Target, a TIGR03089 family protein from Actinomycetota: MDVPAALAALQRRARTEGAEPLLTHYDLAGGGRTELSVATFANWVNKTANLIEDVGADAGQVGLPLATSRPGHWMTLIWPLAAWQRECTVSPSADHADVAVVGPDDSQPIVPGATFACSLHPLGLGLRDLPPGVLDYTTEALAQPDRAGTLPSGPNAPAWIDGATVLSHAEVADVTPVAERVLVRPSDALGTLRAALIAPLLGGGSAVVVEGDADDARVEAVRVAERCVE

Starting design, an 85-residue minibinder: SRREKVVEKVIENLDKDKKRVLEPEKEKYKKKAEEVKEELEELAGKDFESFQDFLEEVFKLLSENLKPFPGGVTFDPFDFTNDDD

In silico complex, binder last:
């Protein structure tokens, strides 16, 4: 059975090293530090995969405009793996989406019954008072079981679409694996996903994502405190 | 209970987080962290309409007291639903 390489690595590491840190996120504007273990990240991925199944979007397209505005946020990074678990293609655009994933300030029900607003709260707390047709991601995800089925996706199946560009699972996973703890500054959606999640998953490492405006000294202080490699 | 697990996790993180607090602030952080630990246990015993309301108060307590210490507060969005009957 073909399983996308990063997802297979997540599932294996959740069984063998679930307590290890996988993703640490600093929002320097807010002063907070959020950390997800491999097991915690995998649980959110499974719950999100169940949401995709529940809204009937298996093998569809997950539109993730949140990846453009907040490419390194832990809520953002969960969605590509959950999408791939359900044989979906991910796009940073909501065009043609079967599921739309947006930030907390978006009030547009892009996909009826399948537009999820992410709070981006460090504890994952949900949103209140959303407009009709927009669901709170946290509320919906936490109602789901923490076990989900995996649909097969071959290495040549589409994984990422952005405008005219379509990348297969093999192409998205064509990165140098990272076995260490690395510091990542967010950039473009795909580049951030590869650096902060795919490469560390494949190599057995972890990532510290530092988001927000900060001078080099503040970023360096985080790198040292987190014992990231140079 | 779910609340007790949250308190345990936050206390565990505070003990780890102090290692990231810079030296001039470290003693101040330790004192504030001990005050926060006591307030967390009291908070866990109060009435809330929902578990989310409890977590909002935990977040507020941590943020208001520990935000001035860079790297001195960690949030862990682990799933507590397994203990909810």
């Amino acid at each position: 059975m073909d399983v996308p390489a990063a997802l297979a690595a997540l599932q294996r590491r959740a069984r063998t090293e679930g307590a290890e840190p996988l993703l640490t996120h600093y929002d320097l504007a807010g002063g907070g530090r959020t950390e997800l273990s491999v097991a915690t990240f995998a649980n959110w991925v499974n719950k999100t995969a169940n949401l995709i199944e529940d809204v009937g979007a298996d093998a569809g397209q997950v539109g993730l405009p949140l990846a453009t505005s907040r490419p390194g946020h832990w809520m953002t990074l969960i969605w590509p793996l959950a999408a791939w678990q359900r044989e979906c293609t991910v796009s940073p655009s909501a065009d043609h989406a079967d599921v739309a994933v947006v930030g907390p300030d978006d009030s547009q029900p892009i996909v009826p019954g399948a537009t999820f607003a992410c709070s981006l709260h460090p504890l994952g707390l949900g949103l209140r008072d959303l407009p009709p047709g927009v669901l709170d991601y946290t509320t919906e995800a936490l109602a789901q079981p923490d076990r989900a089925g995996t649909l097969p996706s071959g290495p040549n199946a589409p994984a990422w679409i952005d405008g005219a560009t379509v990348l297969s699972h093999a192409e998205v996973a064509d990165v140098t694996p990272v076995a260490e703890r690395v510091l990542v500054r967010p950039s473009d959606a795909l580049g951030t996903l590869r650096a902060a999640l795919i490469a560390p998953l494949l190599g057995g490492g972890s990532a510290v994502v530092v988001e927000g405006d900060a001078d080099d000294a503040r970023v360096e202080a985080v790198r040292v405190a987190e014992r990231c490699v140079e | 209970s779910r609340r007790e697990k949250v308190v345990e996790k936050v206390i565990e993180n505070l003990d780890k987080d102090k290692k990231r607090v810079l030296e001039p602030e470290k003693e101040k952080y330790k004192k504030k962290a001990e005050e926060v630990k006591e307030e967390l246990e009291e908070l866990a015993g109060k009435d809330f309409e929902s578990f989310q309301d409890f977590l909002e108060e935990v977040f507020k307590l941590l943020s208001e007291n520990l935000k001035p210490f860079p790297g001195g507060v960690t949030f862990d969005p682990f799933d507590f639903t397994n203990d909810d009957d």

The site spans a target strand around Arg33, a loop from His121 to Arg128, and neighboring helices. The binder's third helix lies against that loop, its Phe75 pairs backbone to backbone with the strand, and its fourth helix sits near target Trp44. All structures and binding effects here are computed, not measured. Each trial mutates the parent, meaning the best binder so far.

Trial 1 puts glycine in place of Lys67 and leucine in place of Phe75, both loop residues. Lys67 grazes target Gly30, while the Phe75 ring rests on target Pro122 and Leu123. The predicted binding verdict is unfavorable. Leu75 keeps the pairing and packing, but binder Phe59 leaves target Leu123 and binder Pro77 loses its backbone hydrogen bond to target Trp44. A looser loop or the missing ring could be responsible.

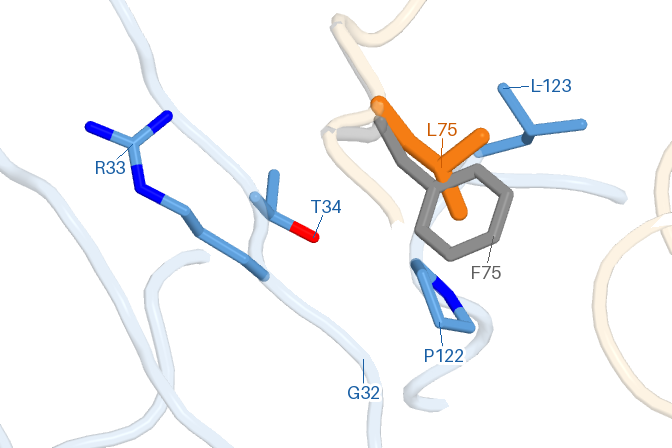
Leucine in place of Phe75 near target Arg33, Pro122 and Leu123, with the old side chain gray, the new one orange and target residues blue. Dashes in these pictures mark polar contacts in a single prediction; the discussion ignores those that don't recur across predictions.

Trial 2 tests tyrosine in place of Phe51, a third-helix residue with no lasting target contact. The mutation seems to leave predicted affinity intact, and the parent stays. Tyr51 makes no steady contact either, so its hydroxyl probably has no partner on the target.

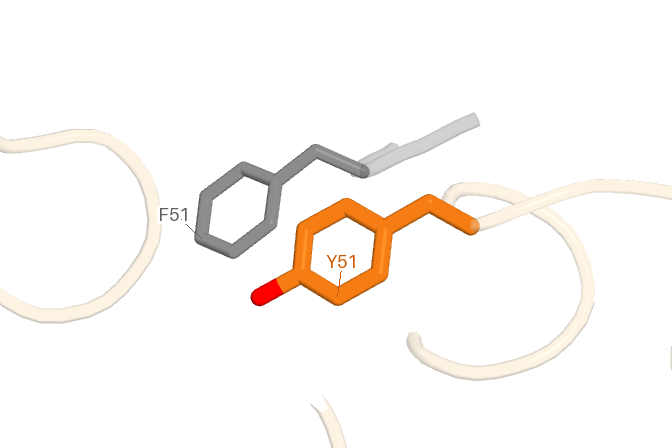
Tyrosine in place of Phe51, with no target residue close enough to draw.

Trial 3 puts glutamate in place of both Gln52 and Leu55, and aspartate in place of Pro77. Gln52 skims the target loop, Leu55 lies against target Leu125, and Pro77 nestles among target Thr34, Leu36, Trp74 and Leu123. The modelled interface is plausibly far less stable. The variant cannot be placed reliably on the target, perhaps because carboxylates are costly to bury against such nonpolar surfaces.

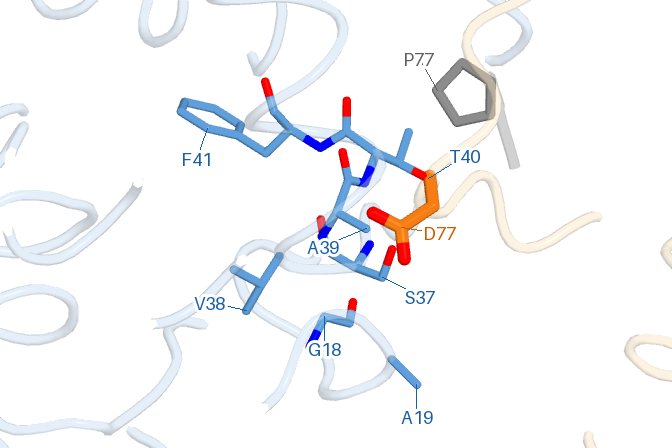
Aspartate in place of Pro77, with the variant laid onto the parent's pose, near target Ser37, Thr40 and Phe41.

Trial 4 combines tyrosine in place of Arg20, threonine in place of Lys67 and leucine in place of Phe75. First-helix Arg20 leans on target Ala225 and the like-charged Arg33; the others sit as in trial 1. The predicted verdict on this variant is an impaired binder. Tyr20 hydrogen-bonds to target Arg33 and Thr67 meets target Gly30, but binder Pro77 again loses its bond to target Trp44. Relieving charge repulsion apparently does not offset the combination's costs.

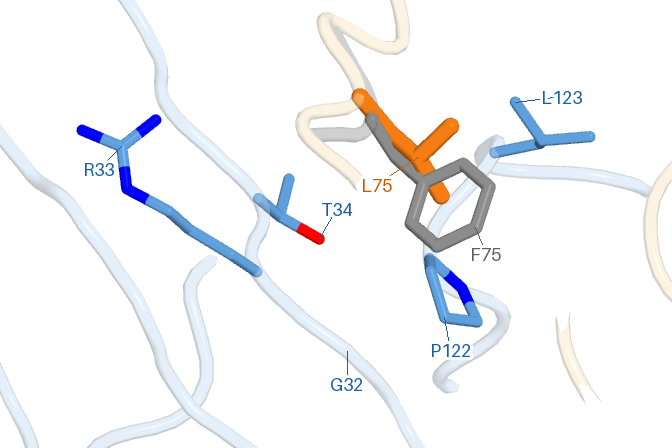
Leucine in place of Phe75, beside target Gly32 to Thr34, Pro122 and Leu123.

Trial 5 uses glutamate in place of both Arg20 and Pro70, with leucine in place of Phe75. Arg20 and Phe75 engage the target strand, and loop residue Pro70 brushes target Arg218. The model says the set greatly weakens the interface. No dependable pose emerges, so contacts cannot explain the drop, though an acid at position 20 might have been expected to suit target Arg33.

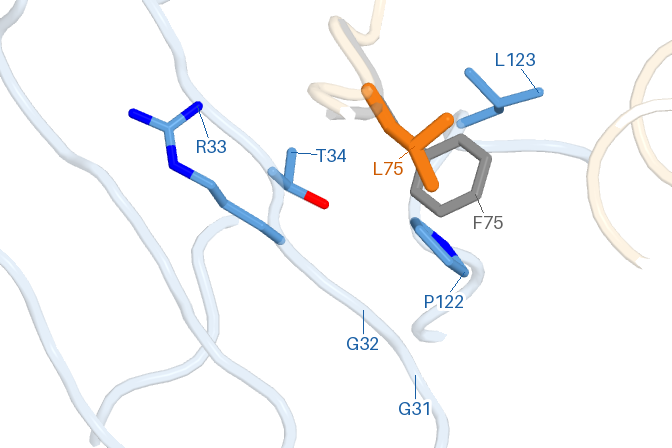
Leucine in place of Phe75, with target Gly31 to Thr34, Pro122 and Leu123.

Trial 6 tests methionine in place of Gln52, which lightly touches target Leu125, Gly126 and Arg128. The computed binding verdict is neutral, and the mutation is not kept. Met52 only grazes target Leu125 and Leu142, probably burying too little surface to matter.

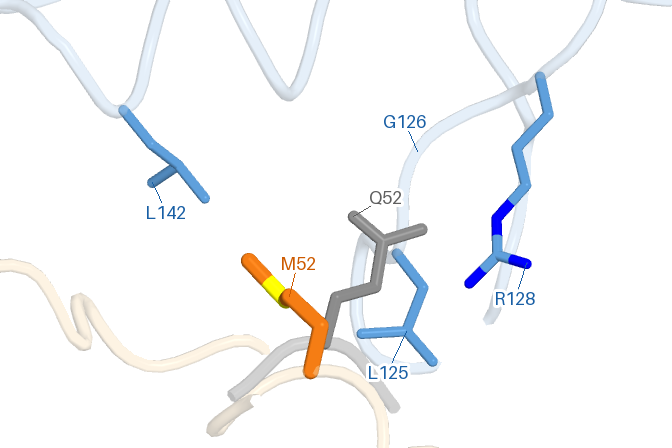
Methionine in place of Gln52, near target Leu125, Arg128 and Leu142.

Trial 7 puts histidine in place of Phe75, over target Pro122 and Leu123, and lysine in place of Phe78, a fourth-helix residue just reaching target Thr40. The pair seems to preserve predicted affinity, and the parent stays. His75 retains the pairing and packing, and Lys78 settles against target Thr40. Another flat ring may be an adequate substitute at position 75.

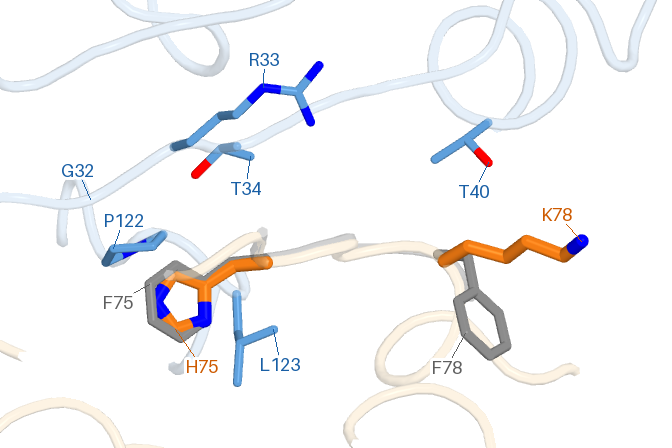
Histidine in place of Phe75 and lysine in place of Phe78, with target Arg33, Thr40, Pro122 and Leu123.

Trial 8 tests histidine in place of Thr74, a loop residue hydrogen-bonded to target Arg33. The computed interface is plausibly less stable. His74 keeps that bond and adds contact with target Glu35. The binder's fourth helix gains packing but loses the Pro77 bond to target Trp44 and the Asp79 salt bridge to target Lys47, suggesting that the larger residue disturbs its seating.

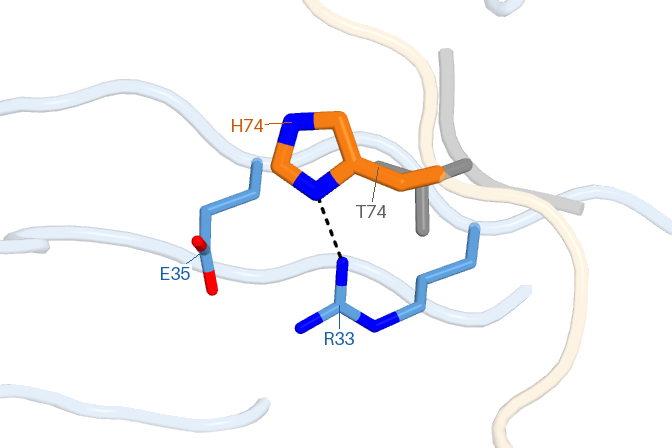
Histidine in place of Thr74, beside target Arg33 and Glu35.

Trial 9 combines proline in place of Val73, aspartate in place of Phe78 and leucine in place of Thr81. The old residues make only glancing contact: Val73 with target Gly31 and Arg33, Phe78 with target Thr40, and Thr81 with target Leu142. The prediction is an improved binder, which becomes the parent.

The pose shifts. Pro73 forms a backbone hydrogen bond with target Arg33, Asp78 hydrogen-bonds to target Thr40 and Trp44, and Leu81 fits against target Trp44, Gly124 and Leu142. A stiffer loop, polar pairing and nonpolar burial may each contribute. The gain comes despite losing the same Pro77 bond and Asp79 salt bridge as trial 8, so neither appears essential.

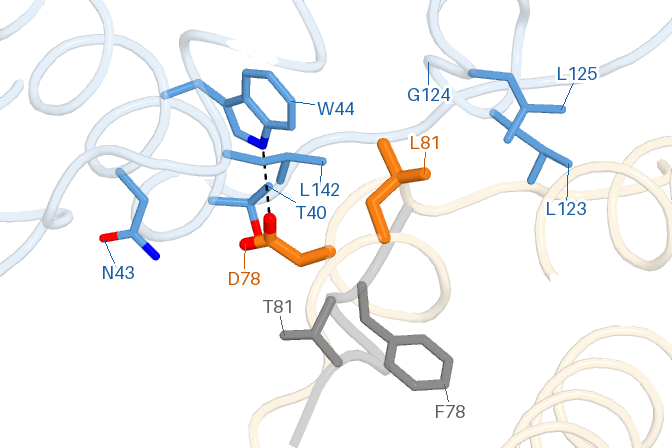
Leucine in place of Thr81 and aspartate in place of Phe78, with the old binder laid onto the new pose, near target Thr40, Trp44 and Leu142.

Trial 10 puts asparagine in place of both Ser50 and Phe59. Loop residue Ser50 skims target Arg128, while third-helix Phe59 covers target His121, Pro122 and Leu123. The model says the pair weakens the interface. Asn50 behaves much like serine, but Asn59 no longer reaches target Pro122. A small amide is probably a poor replacement for a ring on this patch.

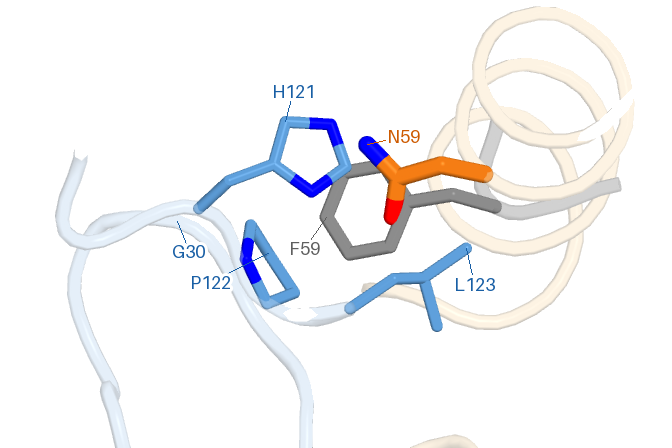
Asparagine in place of Phe59, near target His121, Pro122 and Leu123.

Trial 11 tests tryptophan in place of Lys67, now hydrogen-bonded to the backbone of target Ala29, and tyrosine in place of Phe75, which rests on target Gly32, Pro122 and Leu123. The predicted binding verdict is neutral, and neither is kept. Tyr75 preserves the ring's contacts and Trp67 spreads over the target around Tyr26 and Gly31, while binder Glu56 loses a hydrogen bond to target His121. Gains and losses may cancel.

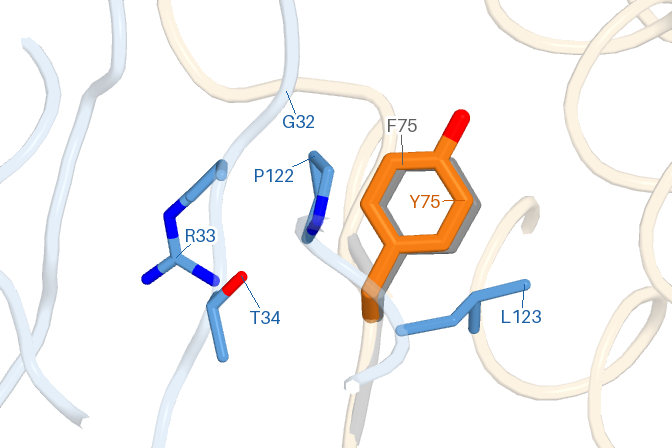
Tyrosine in place of Phe75, beside target Gly32, Pro122 and Leu123.

Trial 12 puts asparagine in place of Pro68, a loop residue without persistent target contact. The mutation seems to enhance predicted affinity and is carried forward. Asn68 has no steady contact either, so the contacts offer no explanation; a change in the loop's preferred shape is one possibility.

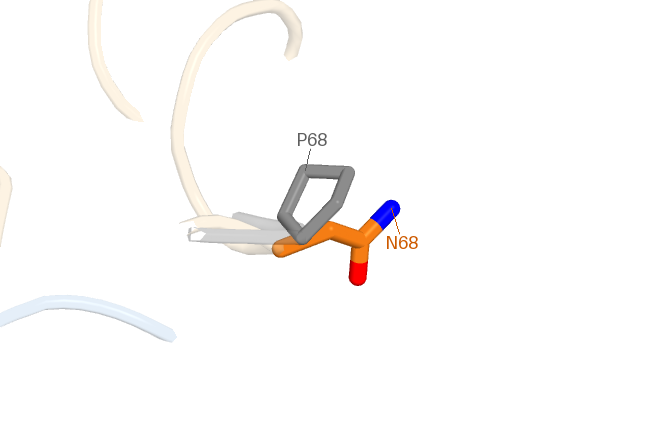
Asparagine in place of Pro68, with no target residue near enough to show.

Trial 13 combines asparagine in place of Ser50, methionine in place of Gln52 and tyrosine in place of Leu81. Ser50 grazes target Arg128, Gln52 now contacts target Leu125 and Arg128 and bonds to the target Gly126 backbone, and Leu81 sits among target Trp44, Gly124, Leu125 and Leu142. The modelled interface is plausibly less stable. Met52 gives up the hydrogen bond. Tyr81 bonds to the backbone of target Leu123 but leaves target Trp44, whose bond to binder Asp78 also breaks. Tyrosine may fit this recess less well than leucine.

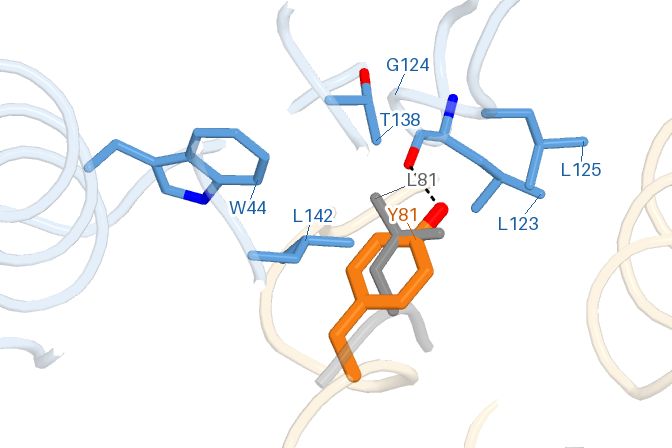
Tyrosine in place of Leu81, near target Trp44, Leu123 and Leu142.

Trial 14 tests tryptophan in place of Arg20, now salt-bridged to target Glu226, and serine in place of Gly72, a loop residue brushing target Tyr26 and Arg33. The computed verdict is an impaired binder. Trp20 lies against target Arg33, Ala225 and Glu226 without the salt bridge, and binder Gln52, Glu56 and Pro70 shed contacts. The lost charge or reduced loop freedom could explain it.

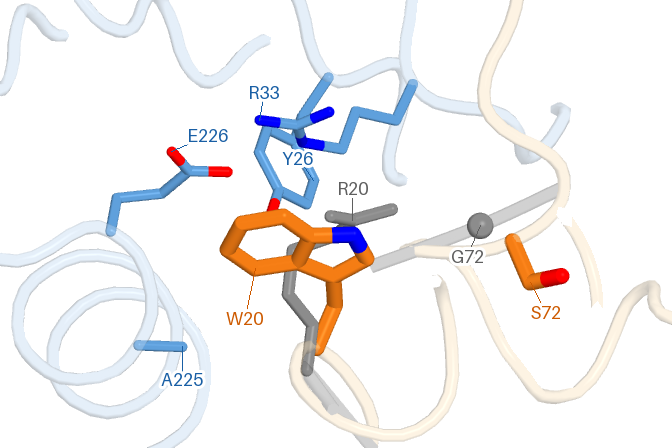
Tryptophan in place of Arg20 and serine in place of Gly72, with the old binder laid onto the new pose, near target Tyr26, Arg33 and Glu226.

Trial 15 puts glutamine in place of Pro70, which now rests on Ala221 in a target helix. The model says this weakens the interface. Gln70 bonds to that alanine's backbone and touches target Ala225, but hydrogen bonds from binder Gly71 to target Tyr26 and binder Glu56 to target His121 disappear. Proline probably holds the loop in a useful shape.

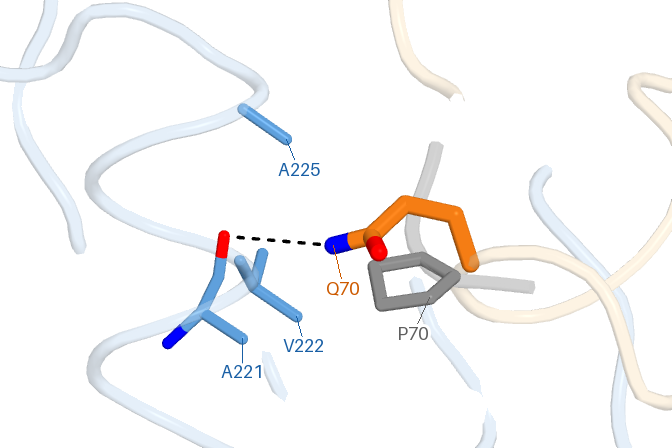
Glutamine in place of Pro70, beside target Ala221, Val222 and Ala225.

Trial 16 pairs alanine in place of Asp17, a first-helix residue with no steady target contact, with tryptophan in place of Gln52, which engages target Leu125, Gly126 and Arg128. The predicted binding verdict is favorable, and both join the parent. Trp52 lies across target Leu125, Gly126 and Thr138. Binder Leu22 and Pro70 gain packing against target Ala225 and Val222 respectively, although binder Pro73 loses its backbone bond. The broad indole plausibly covers surface that methionine could not, but Ala17 may also contribute by favoring a helix.

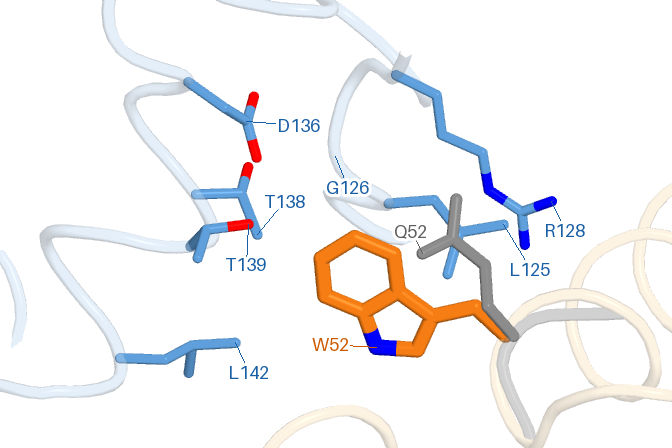
Tryptophan in place of Gln52, near target Leu125, Gly126 and Thr138.

Trial 17 combines tyrosine in place of Arg20, aspartate in place of Pro73 and glutamate in place of Asn82. Arg20 presses on target Arg33, Pro73 grazes it, and loop residue Asn82 skims target Lys47 and Leu142. The set seems to diminish predicted affinity sharply. Asp73 hydrogen-bonds to the target strand, but Tyr20 makes only faint contact, and binder Leu22 and Pro70 lose packing at target Ala221, Val222 and Ala225. A poorer fit along that helix may outweigh the new bonds.

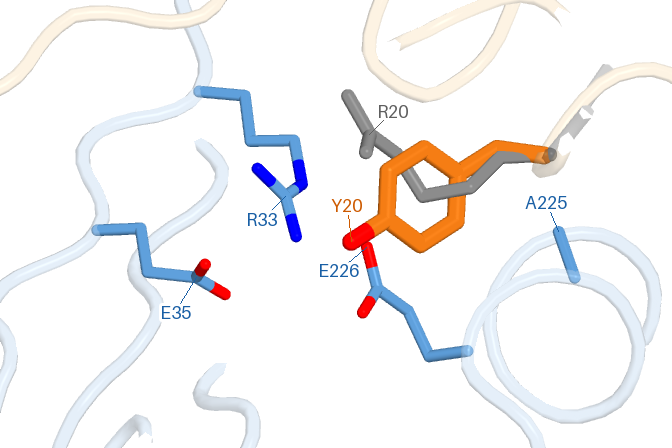
Tyrosine in place of Arg20, near target Arg33, Ala225 and Glu226.

Trial 18 tests serine in place of Asp78, which touches target Thr40 and hydrogen-bonds to target Asn43 and Trp44. The modelled interface is plausibly as stable as before, and the parent stays. Ser78 only brushes target Thr40 and Trp44, suggesting that aspartate's bonds do little more than repay the cost of shedding water.

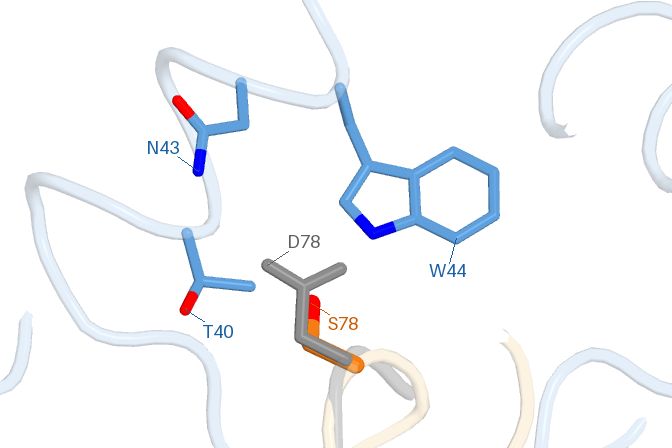
Serine in place of Asp78, beside target Thr40, Asn43 and Trp44.

The best design comes from trial 16 and is predicted to bind far better than the start, with a confidently modelled interface. It carries the new residues Ala17, Trp52, Asn68, Pro73, Asp78 and Leu81.

Final design: SRREKVVEKVIENLDKAKKRVLEPEKEKYKKKAEEVKEELEELAGKDFESFWDFLEEVFKLLSENLKNFPGGPTFDPDDFLNDDD

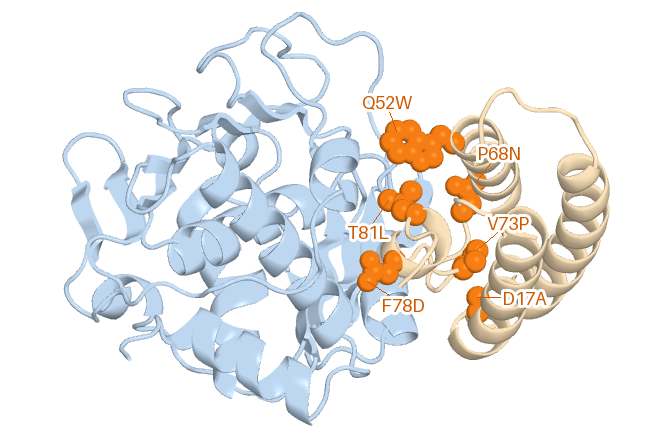
The whole final complex, with the target pale blue, the binder pale orange and side chains that differ from the start as orange spheres.

The predictions favor a binder that covers the target loop around Pro122, Leu123 and Leu125 with large nonpolar side chains, here Trp52, Leu55, Phe59 and Phe80. Alongside them, binder Asp53 and Glu56 supply acidic partners for target Arg128 and His121. Binder position 75 pairs with the backbone of target Arg33 and Glu35 and appears to prefer a ring: variants with histidine or tyrosine hold level, while those with leucine, never tested alone, fall behind. Binder Pro77 and Leu81 provide compact nonpolar packing around target Trp44, and position 78 accepts aspartate or serine.

In the binder's connecting loop, single mutations favor asparagine over proline at 68, proline over glutamine at 70, and threonine over histidine at 74. Every variant replacing binder Arg20 fares worse, although each carries other mutations. With the same caveat, the predictions argue against acids at binder positions 55 and 77, a small polar residue at 59, and tyrosine at 81. They also tend to disfavor new contacts that come at the expense of the surrounding fit.